Designing a minibinder against a Microbacterium polyketide cyclase

The target is a polyketide cyclase from an unclassified Microbacterium, or possibly one domain of it: MSACTRHCRGERAYTRPMRNDYRFVSLWRVLASRGAVWEALERSLVPGPLTWWPFVSVVQAPDRPRPGAHVALDVRSVFRYRLGIDLTIVEVEAPRRLVAESTGDLVGRGSLDVTEDGPGSALTWTWEVETHRPWMRITGPLLRPVFVLAHTLVMRRGERGFRDTVR

The starting binder is: DPARRRLIRAFRRFLRKAARFIERLEDSEDEAEVDRAERAAVRGMLAHLEEMRRNGILTGEQVGLLALPASFHN

Predicted complex (target, then binder):
Amino acid sequence: MSACTRHCRGERAYTRPMRNDYRFVSLWRVLASRGAVWEALERSLVPGPLTWWPFVSVVQAPDRPRPGAHVALDVRSVFRYRLGIDLTIVEVEAPRRLVAESTGDLVGRGSLDVTEDGPGSALTWTWEVETHRPWMRITGPLLRPVFVLAHTLVMRRGERGFRDTVR
Amino acid sequence: DPARRRLIRAFRRFLRKAARFIERLEDSEDEAEVDRAERAAVRGMLAHLEEMRRNGILTGEQVGLLALPASFHN
Repeated sequence: MSACTRHCRGERAYTRPMRNDYRFVSLWRVLASRGAVWEALERSLVPGPLTWWPFVSVVQAPDRPRPGAHVALDVRSVFRYRLGIDLTIVEVEAPRRLVAESTGDLVGRGSLDVTEDGPGSALTWTWEVETHRPWMRITGPLLRPVFVLAHTLVMRRGERGFRDTVR
Repeated sequence: DPARRRLIRAFRRFLRKAARFIERLEDSEDEAEVDRAERAAVRGMLAHLEEMRRNGILTGEQVGLLALPASFHN
């Protein structure tokens, strides 16, 4: 789908193609109020493995989420590889929105929006990131669908676990 | 190499189908069905990766970085 990625803008630099960009949107639906959802997420921000999300561990967390605060996560995919994610919170509007910038193995921006969904809530996770792991850059086009599938599986397990936590 | 290209296309097709199937189970109330589908997707992916390793498309190191931990679905 990238018709002219290397030279489309007339900039004089010729560089290797951008092949490690990922955009993910995931939707969780839970039977809990936005306030309850937000409180459960805040309680999860303590160092150690998340009890409801077996692929995710918190390496570092702030006392409370606020602009400028740092969160460090370690995500073990459904496959063997691991990703270290360092986040700087840039926007918090409790109980409905959080935006963070990512550095480290994944560079980019992520957001969480929590909206009313009938008697419960919908959580929309959006990630637009690129990977800086060398082996992922070399094999990116071949293995891109693997990473998409891994993301899907990780997020489905997160939704199931989170639903149980907020029940 | 036509054989190499066929293996890569088959792998990509498998992963697209697996992802779509898992997405269609999003509303499933049958947890066992969802679990079986997820395990099948992982097993199929690993089988394709090993075939690509055997045919020189991926190295053993590359496959090893992707191999599923034994306790994924306990």

All structures and binding effects described here are computed predictions, and none has been measured.

What happens with L68→M, at a binder loop position that has no lasting contact with the target? Predicted affinity is about the same, so the starting binder remains the parent sequence, the best design so far and the basis of the next mutant. M68 rests against target V75 and L83, and other contacts appear elsewhere, but they bring no evident benefit.

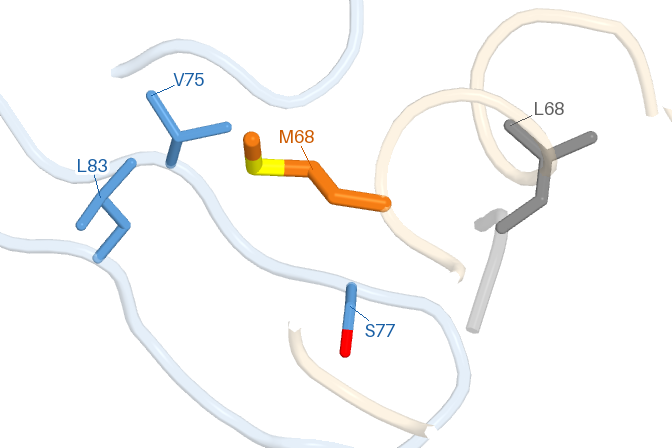
L68→M near target V75, S77 and L83, with the old binder overlaid on the new pose and the old side chain in gray, the new one in orange and target residues in blue. These views use one predicted model apiece and draw its polar contacts as dashes; the text follows the consensus of the predictions, so the two can differ.

Binder D35, in helix 2, forms a salt bridge with target R157. What does D35→Y do? Predicted binding is essentially unchanged. The tyrosine only grazes R157, which suggests that this salt bridge contributes little.

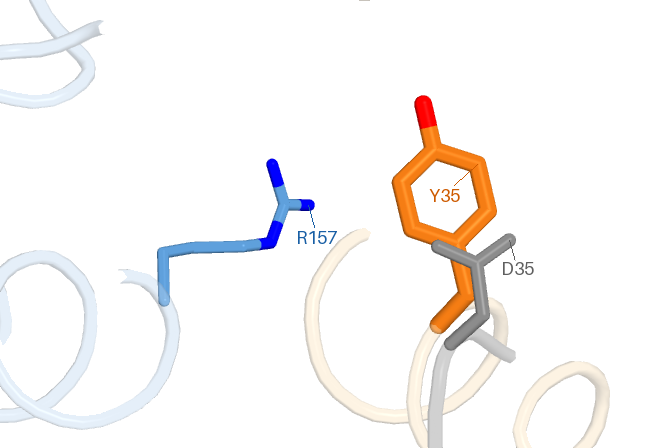
D35→Y beside target R157.

How does E26→Y fare, in the loop after binder helix 1, where the glutamate just brushes target R156? The mutant is expected to bind about as well as the parent sequence. Y26 lies against target R156 and hydrogen-bonds to E159, but the binder shifts and its E38 loses a salt bridge to target R160. The gains and the loss may cancel.

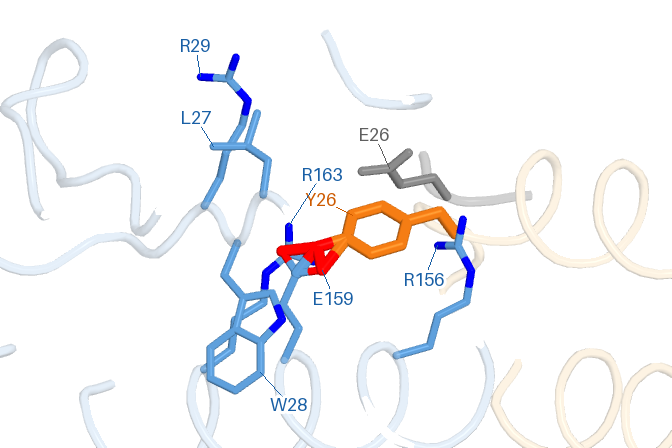
E26→Y with target residues including R156, E159 and R163.

Binder L49, in helix 2, has no regular partner on the target. What follows from L49→W? The mutation is predicted to impair binding. No reliable bound arrangement emerges, so contacts cannot explain the result, though the large ring may disturb the packing of the binder's own helices.

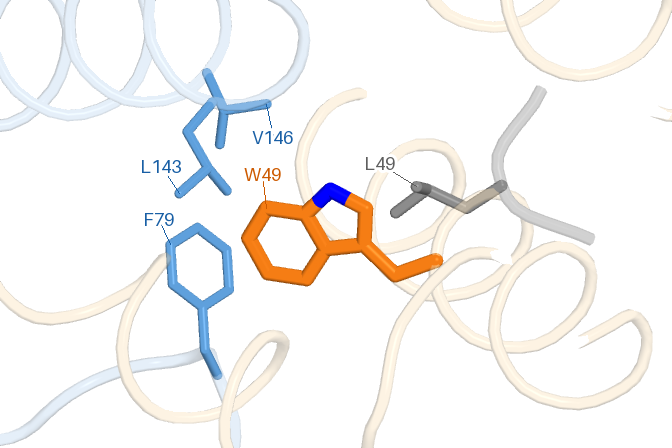
L49→W with target F79, L143 and V146.

What about A67→D, at a binder loop residue in faint contact with target F79? Predicted affinity holds level. The aspartate forms a salt bridge with target R80, and their backbones share a hydrogen bond. The binder also moves and gives up the bridge from its E38 to target R160, perhaps trading one charge pair for another.

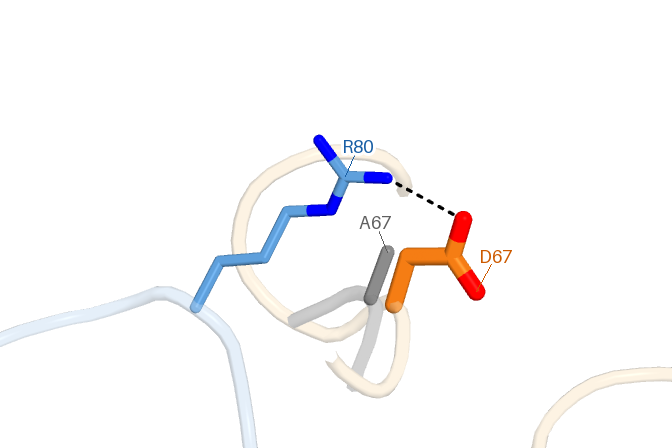
A67→D beside target R80.

In helix 3, binder L66 sits against target W135, L143 and F147. Does L66→I make a difference? It has little effect on predicted binding. In a shifted pose, isoleucine keeps W135 and L143 and meets target F79 and Y81 in place of F147. This hydrophobic patch seems to accept either branched side chain.

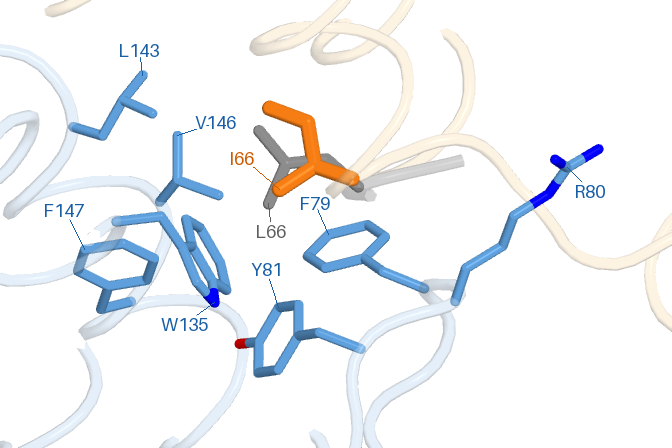
L66→I among target residues including F79, Y81, W135 and L143.

Binder E38, in helix 2, leans on target L153 and forms salt bridges with R156 and R160. What is the effect of E38→P? This mutant is expected to be a weaker binder, and its placement on the target is uncertain. Proline removes the negative charge and tends to break helices, and either could be responsible.

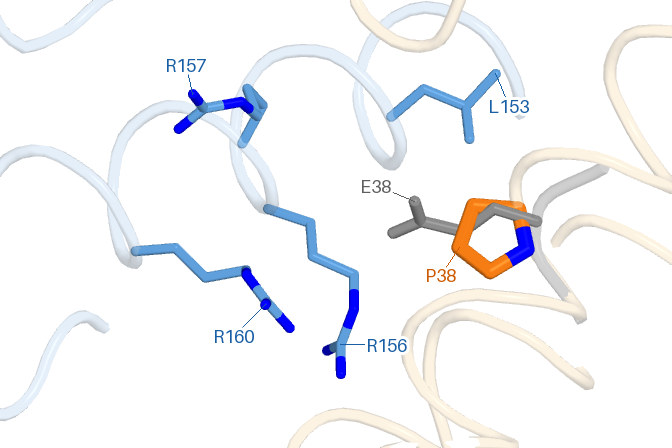
E38→P with target L153, R156, R157 and R160.

What does A19→V do in binder helix 1, where the alanine scarcely reaches target L149? It is predicted to improve binding, and the mutant becomes the parent sequence. Valine nestles against target V148 and L149, while binder M45 also gains contact with L149. The larger nonpolar side chain probably fills space that alanine leaves open.

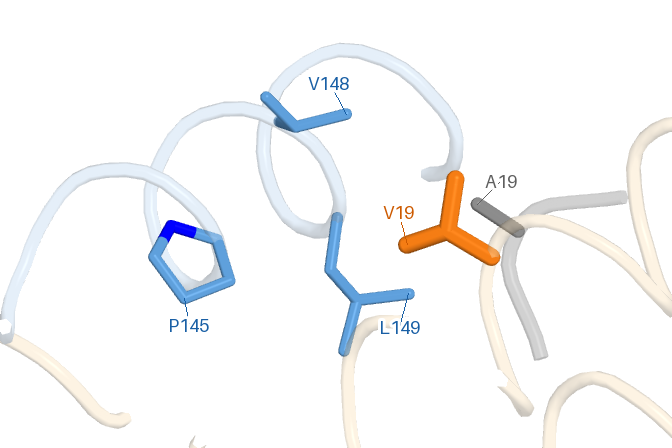
A19→V near target P145, V148 and L149.

In this parent sequence, binder E38 touches target L153 and pairs with R157. How does E38→K turn out? Predicted affinity is far lower, and the complex cannot be modelled with confidence. A likely reason is that lysine puts a positive charge beside target R156, R157 and R160, turning attraction into repulsion.

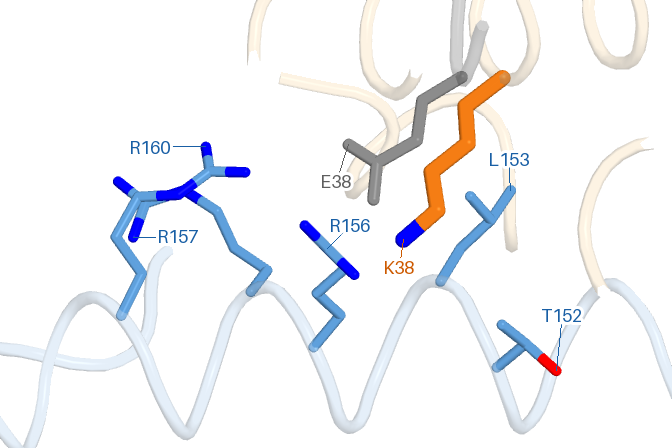
E38→K with target T152, L153, R156, R157 and R160.

Does E26→Q matter, at the binder loop glutamate that skims target R156? Predicted binding stays much as it is. Glutamine finds no stable partner, and contacts from binder M52 to target L142 and from binder S71 to target S77 lapse. Removing the charge here seems to do little by itself.

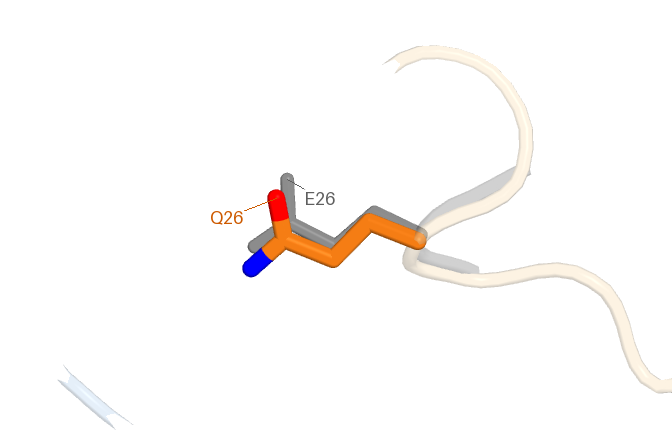
E26→Q with the old binder overlaid on the new pose and no target residue near enough to draw.

What if binder E38, with its contact to target L153 and its bridge to R157, undergoes E38→W? The result is expected to be a weaker binder. Tryptophan spreads across target L149, T152, L153 and R156, but the bridge is gone, as are the contacts of binder V19 with target V148 and binder M45 with target L149. Broader packing apparently does not make up for those losses.

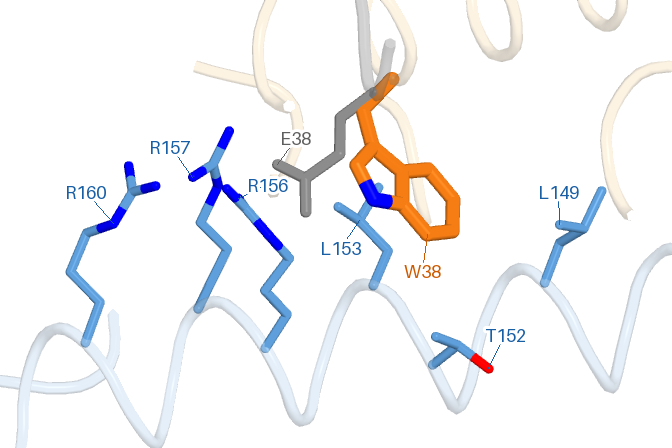
E38→W among target residues including L149, T152, L153 and R156.

Near the binder's C terminus, loop residue F72 contacts target F55, V56, V75, V154 and R157, with a backbone hydrogen bond to R157. What comes of F72→M? Predicted affinity is higher, and the mutation joins A19→V in the parent sequence. Methionine itself only brushes target V78, but the binder repositions, bringing its M45 onto target F79 and V146 and its Q62 onto target T139, while some contacts with target L142 and V148 lapse. The local contacts do not explain the gain; releasing the tail may let the helices settle better.

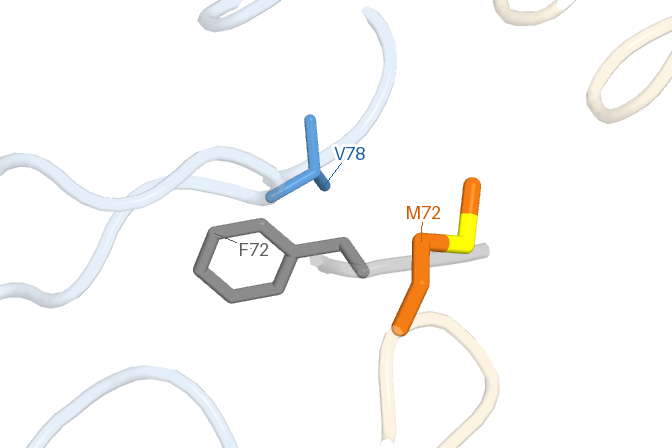
F72→M near target V78, with the old binder overlaid on the new pose.

Binder E38 now bridges to both R156 and R157 of the target and still touches L153. What does E38→K do in this setting? It is predicted to impair binding severely, again leaving no trustworthy pose. The same result in two backgrounds supports the idea that these arginines disfavor a positive neighbor.

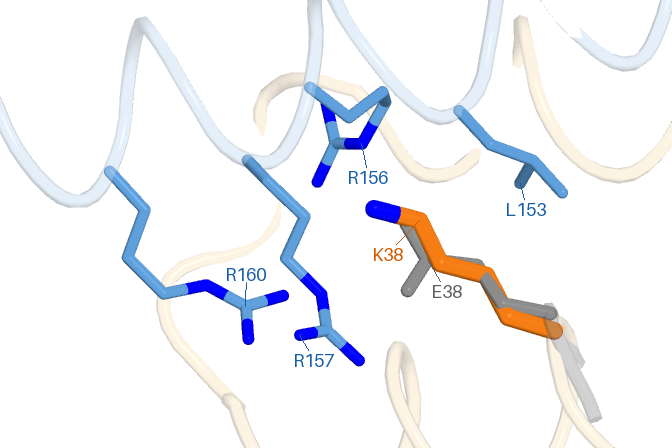
E38→K overlaid on the earlier design's pose, with target L153, R156, R157 and R160.

How does E23→S fare, at a position in binder helix 1 without a persistent target contact? Predicted affinity is lower. Serine has no steady partner either, and binder A41 and P69 lose touch with target L149 and F79, respectively. The effect may be indirect, since serine favors a helix less than glutamate does.

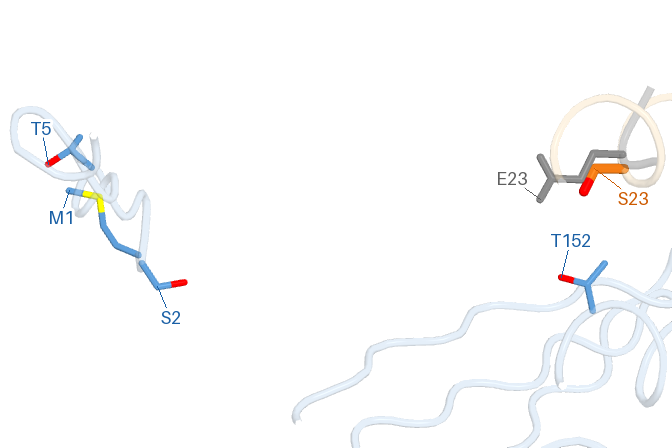
E23→S with target M1, S2, T5 and T152.

Binder L66 now lies among target Y81, W135, L143 and V146. What happens with L66→M? The mutant is expected to bind more weakly. Methionine retains only Y81 and W135, and binder P69 parts from target F79. Since isoleucine is tolerated in an earlier parent sequence, this patch may prefer a compact, branched side chain to a flexible, unbranched one.

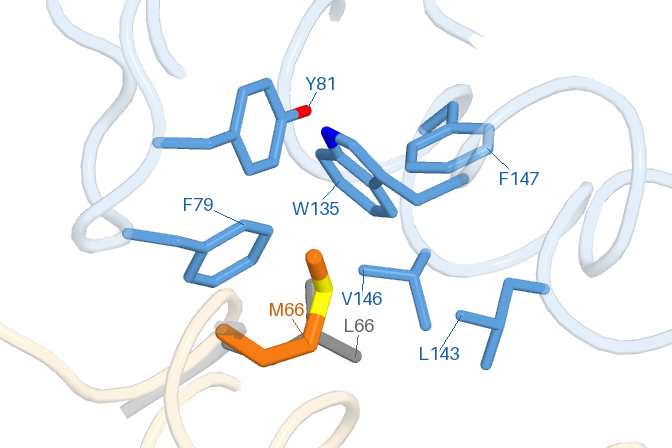
L66→M among target residues including Y81, W135, L143 and V146.

What is the effect of N74→W at the binder's C-terminal residue, which has no settled contact with the target? This mutation is predicted to impair binding. Tryptophan reaches target V78 and the pose changes, adding some nonpolar contacts but breaking the salt bridges from binder D35 to target R160 and from binder E38 to target R157. Binder A41 also leaves target L149. A new hold at the tail may pull helix 2 from a better position.

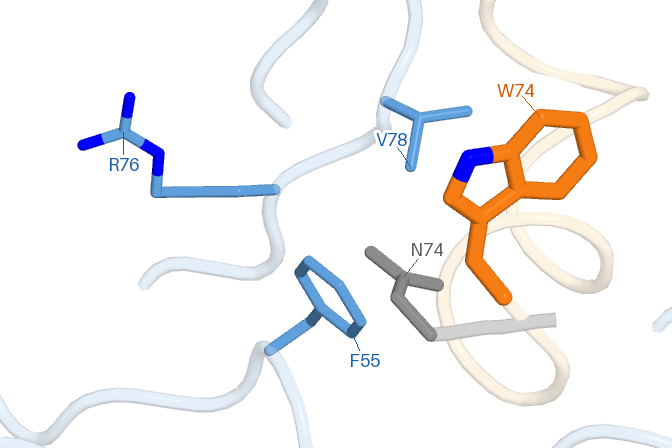
N74→W with target F55, R76 and V78.

Binder E26 now makes glancing contact with target R156 and R163. How does E26→I turn out? Predicted affinity is much lower. Isoleucine presses against target R156 and E159, and binder L68 loses target F79. Tyrosine meets the same two partners without penalty in an earlier parent sequence, so bulk alone is a poor explanation. Isoleucine's branching next to the backbone may strain this loop.

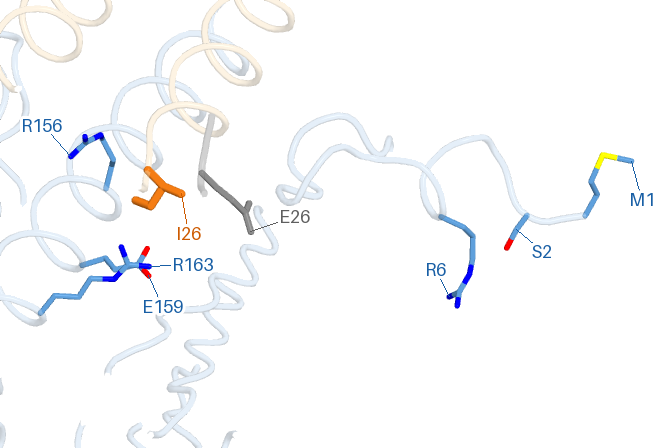
E26→I with target residues including R156, E159 and R163.

And what does E26→A do to that same binder glutamate, lightly touching target R156 and R163? The mutant is expected to be a much stronger binder and becomes the parent sequence. Alanine tucks against R156 and makes a backbone hydrogen bond to R163. Binder V19 and E23 both reach target T152, and E23 gains a salt bridge to R156, although binder D35 and A67 let go of target R160 and R80. Given the neutral result with glutamine, small size probably matters more than loss of charge, letting the end of helix 1 draw closer.

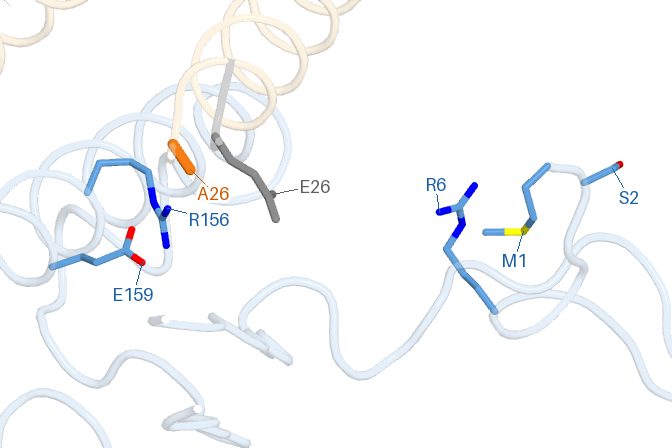
E26→A with target residues including R156 and E159.

The best design overall carries A19→V, E26→A and F72→M. Its interface is modelled with confidence, and its predicted affinity is far higher than that of the starting binder.

Its sequence is: DPARRRLIRAFRRFLRKAVRFIERLADSEDEAEVDRAERAAVRGMLAHLEEMRRNGILTGEQVGLLALPASMHN

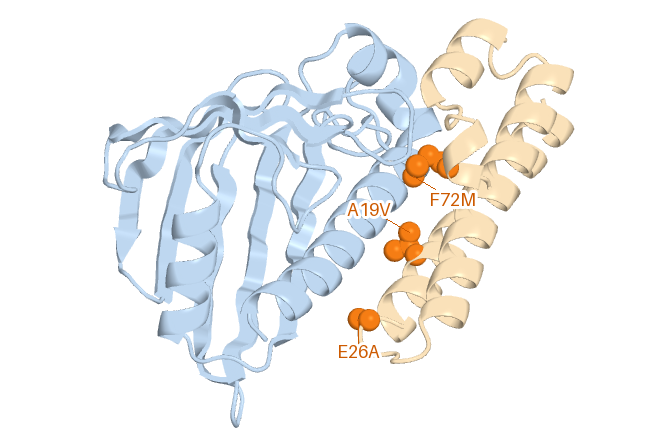
The whole final complex, with the target in pale blue, the binder in pale orange and the side chains that differ from the start as orange spheres.

The predictions favor a binder that covers the target's hydrophobic surface with well-fitted nonpolar side chains. Binder I8, F11, L15 and V19 follow the target helix from L142 to T152, with valine preferred to alanine at position 19. Binder M45 spans target F79, V146 and L149, and binder L66 sits against target Y81, W135, L143 and V146, where leucine or isoleucine appears more suitable than methionine. The roles of binder positions 8, 11, 15 and 45 rest on modelled contacts alone.

Near the target's R156, R157, R160 and R163, the predictions favor glutamate at binder positions 23 and 38 and a small alanine at 26. In the binder's tail, they prefer methionine to phenylalanine at 72, despite its sparser contacts. They argue most strongly against lysine at binder position 38 and isoleucine at 26, and also against proline at 38, serine at 23, and tryptophan at 38, 49 or 74.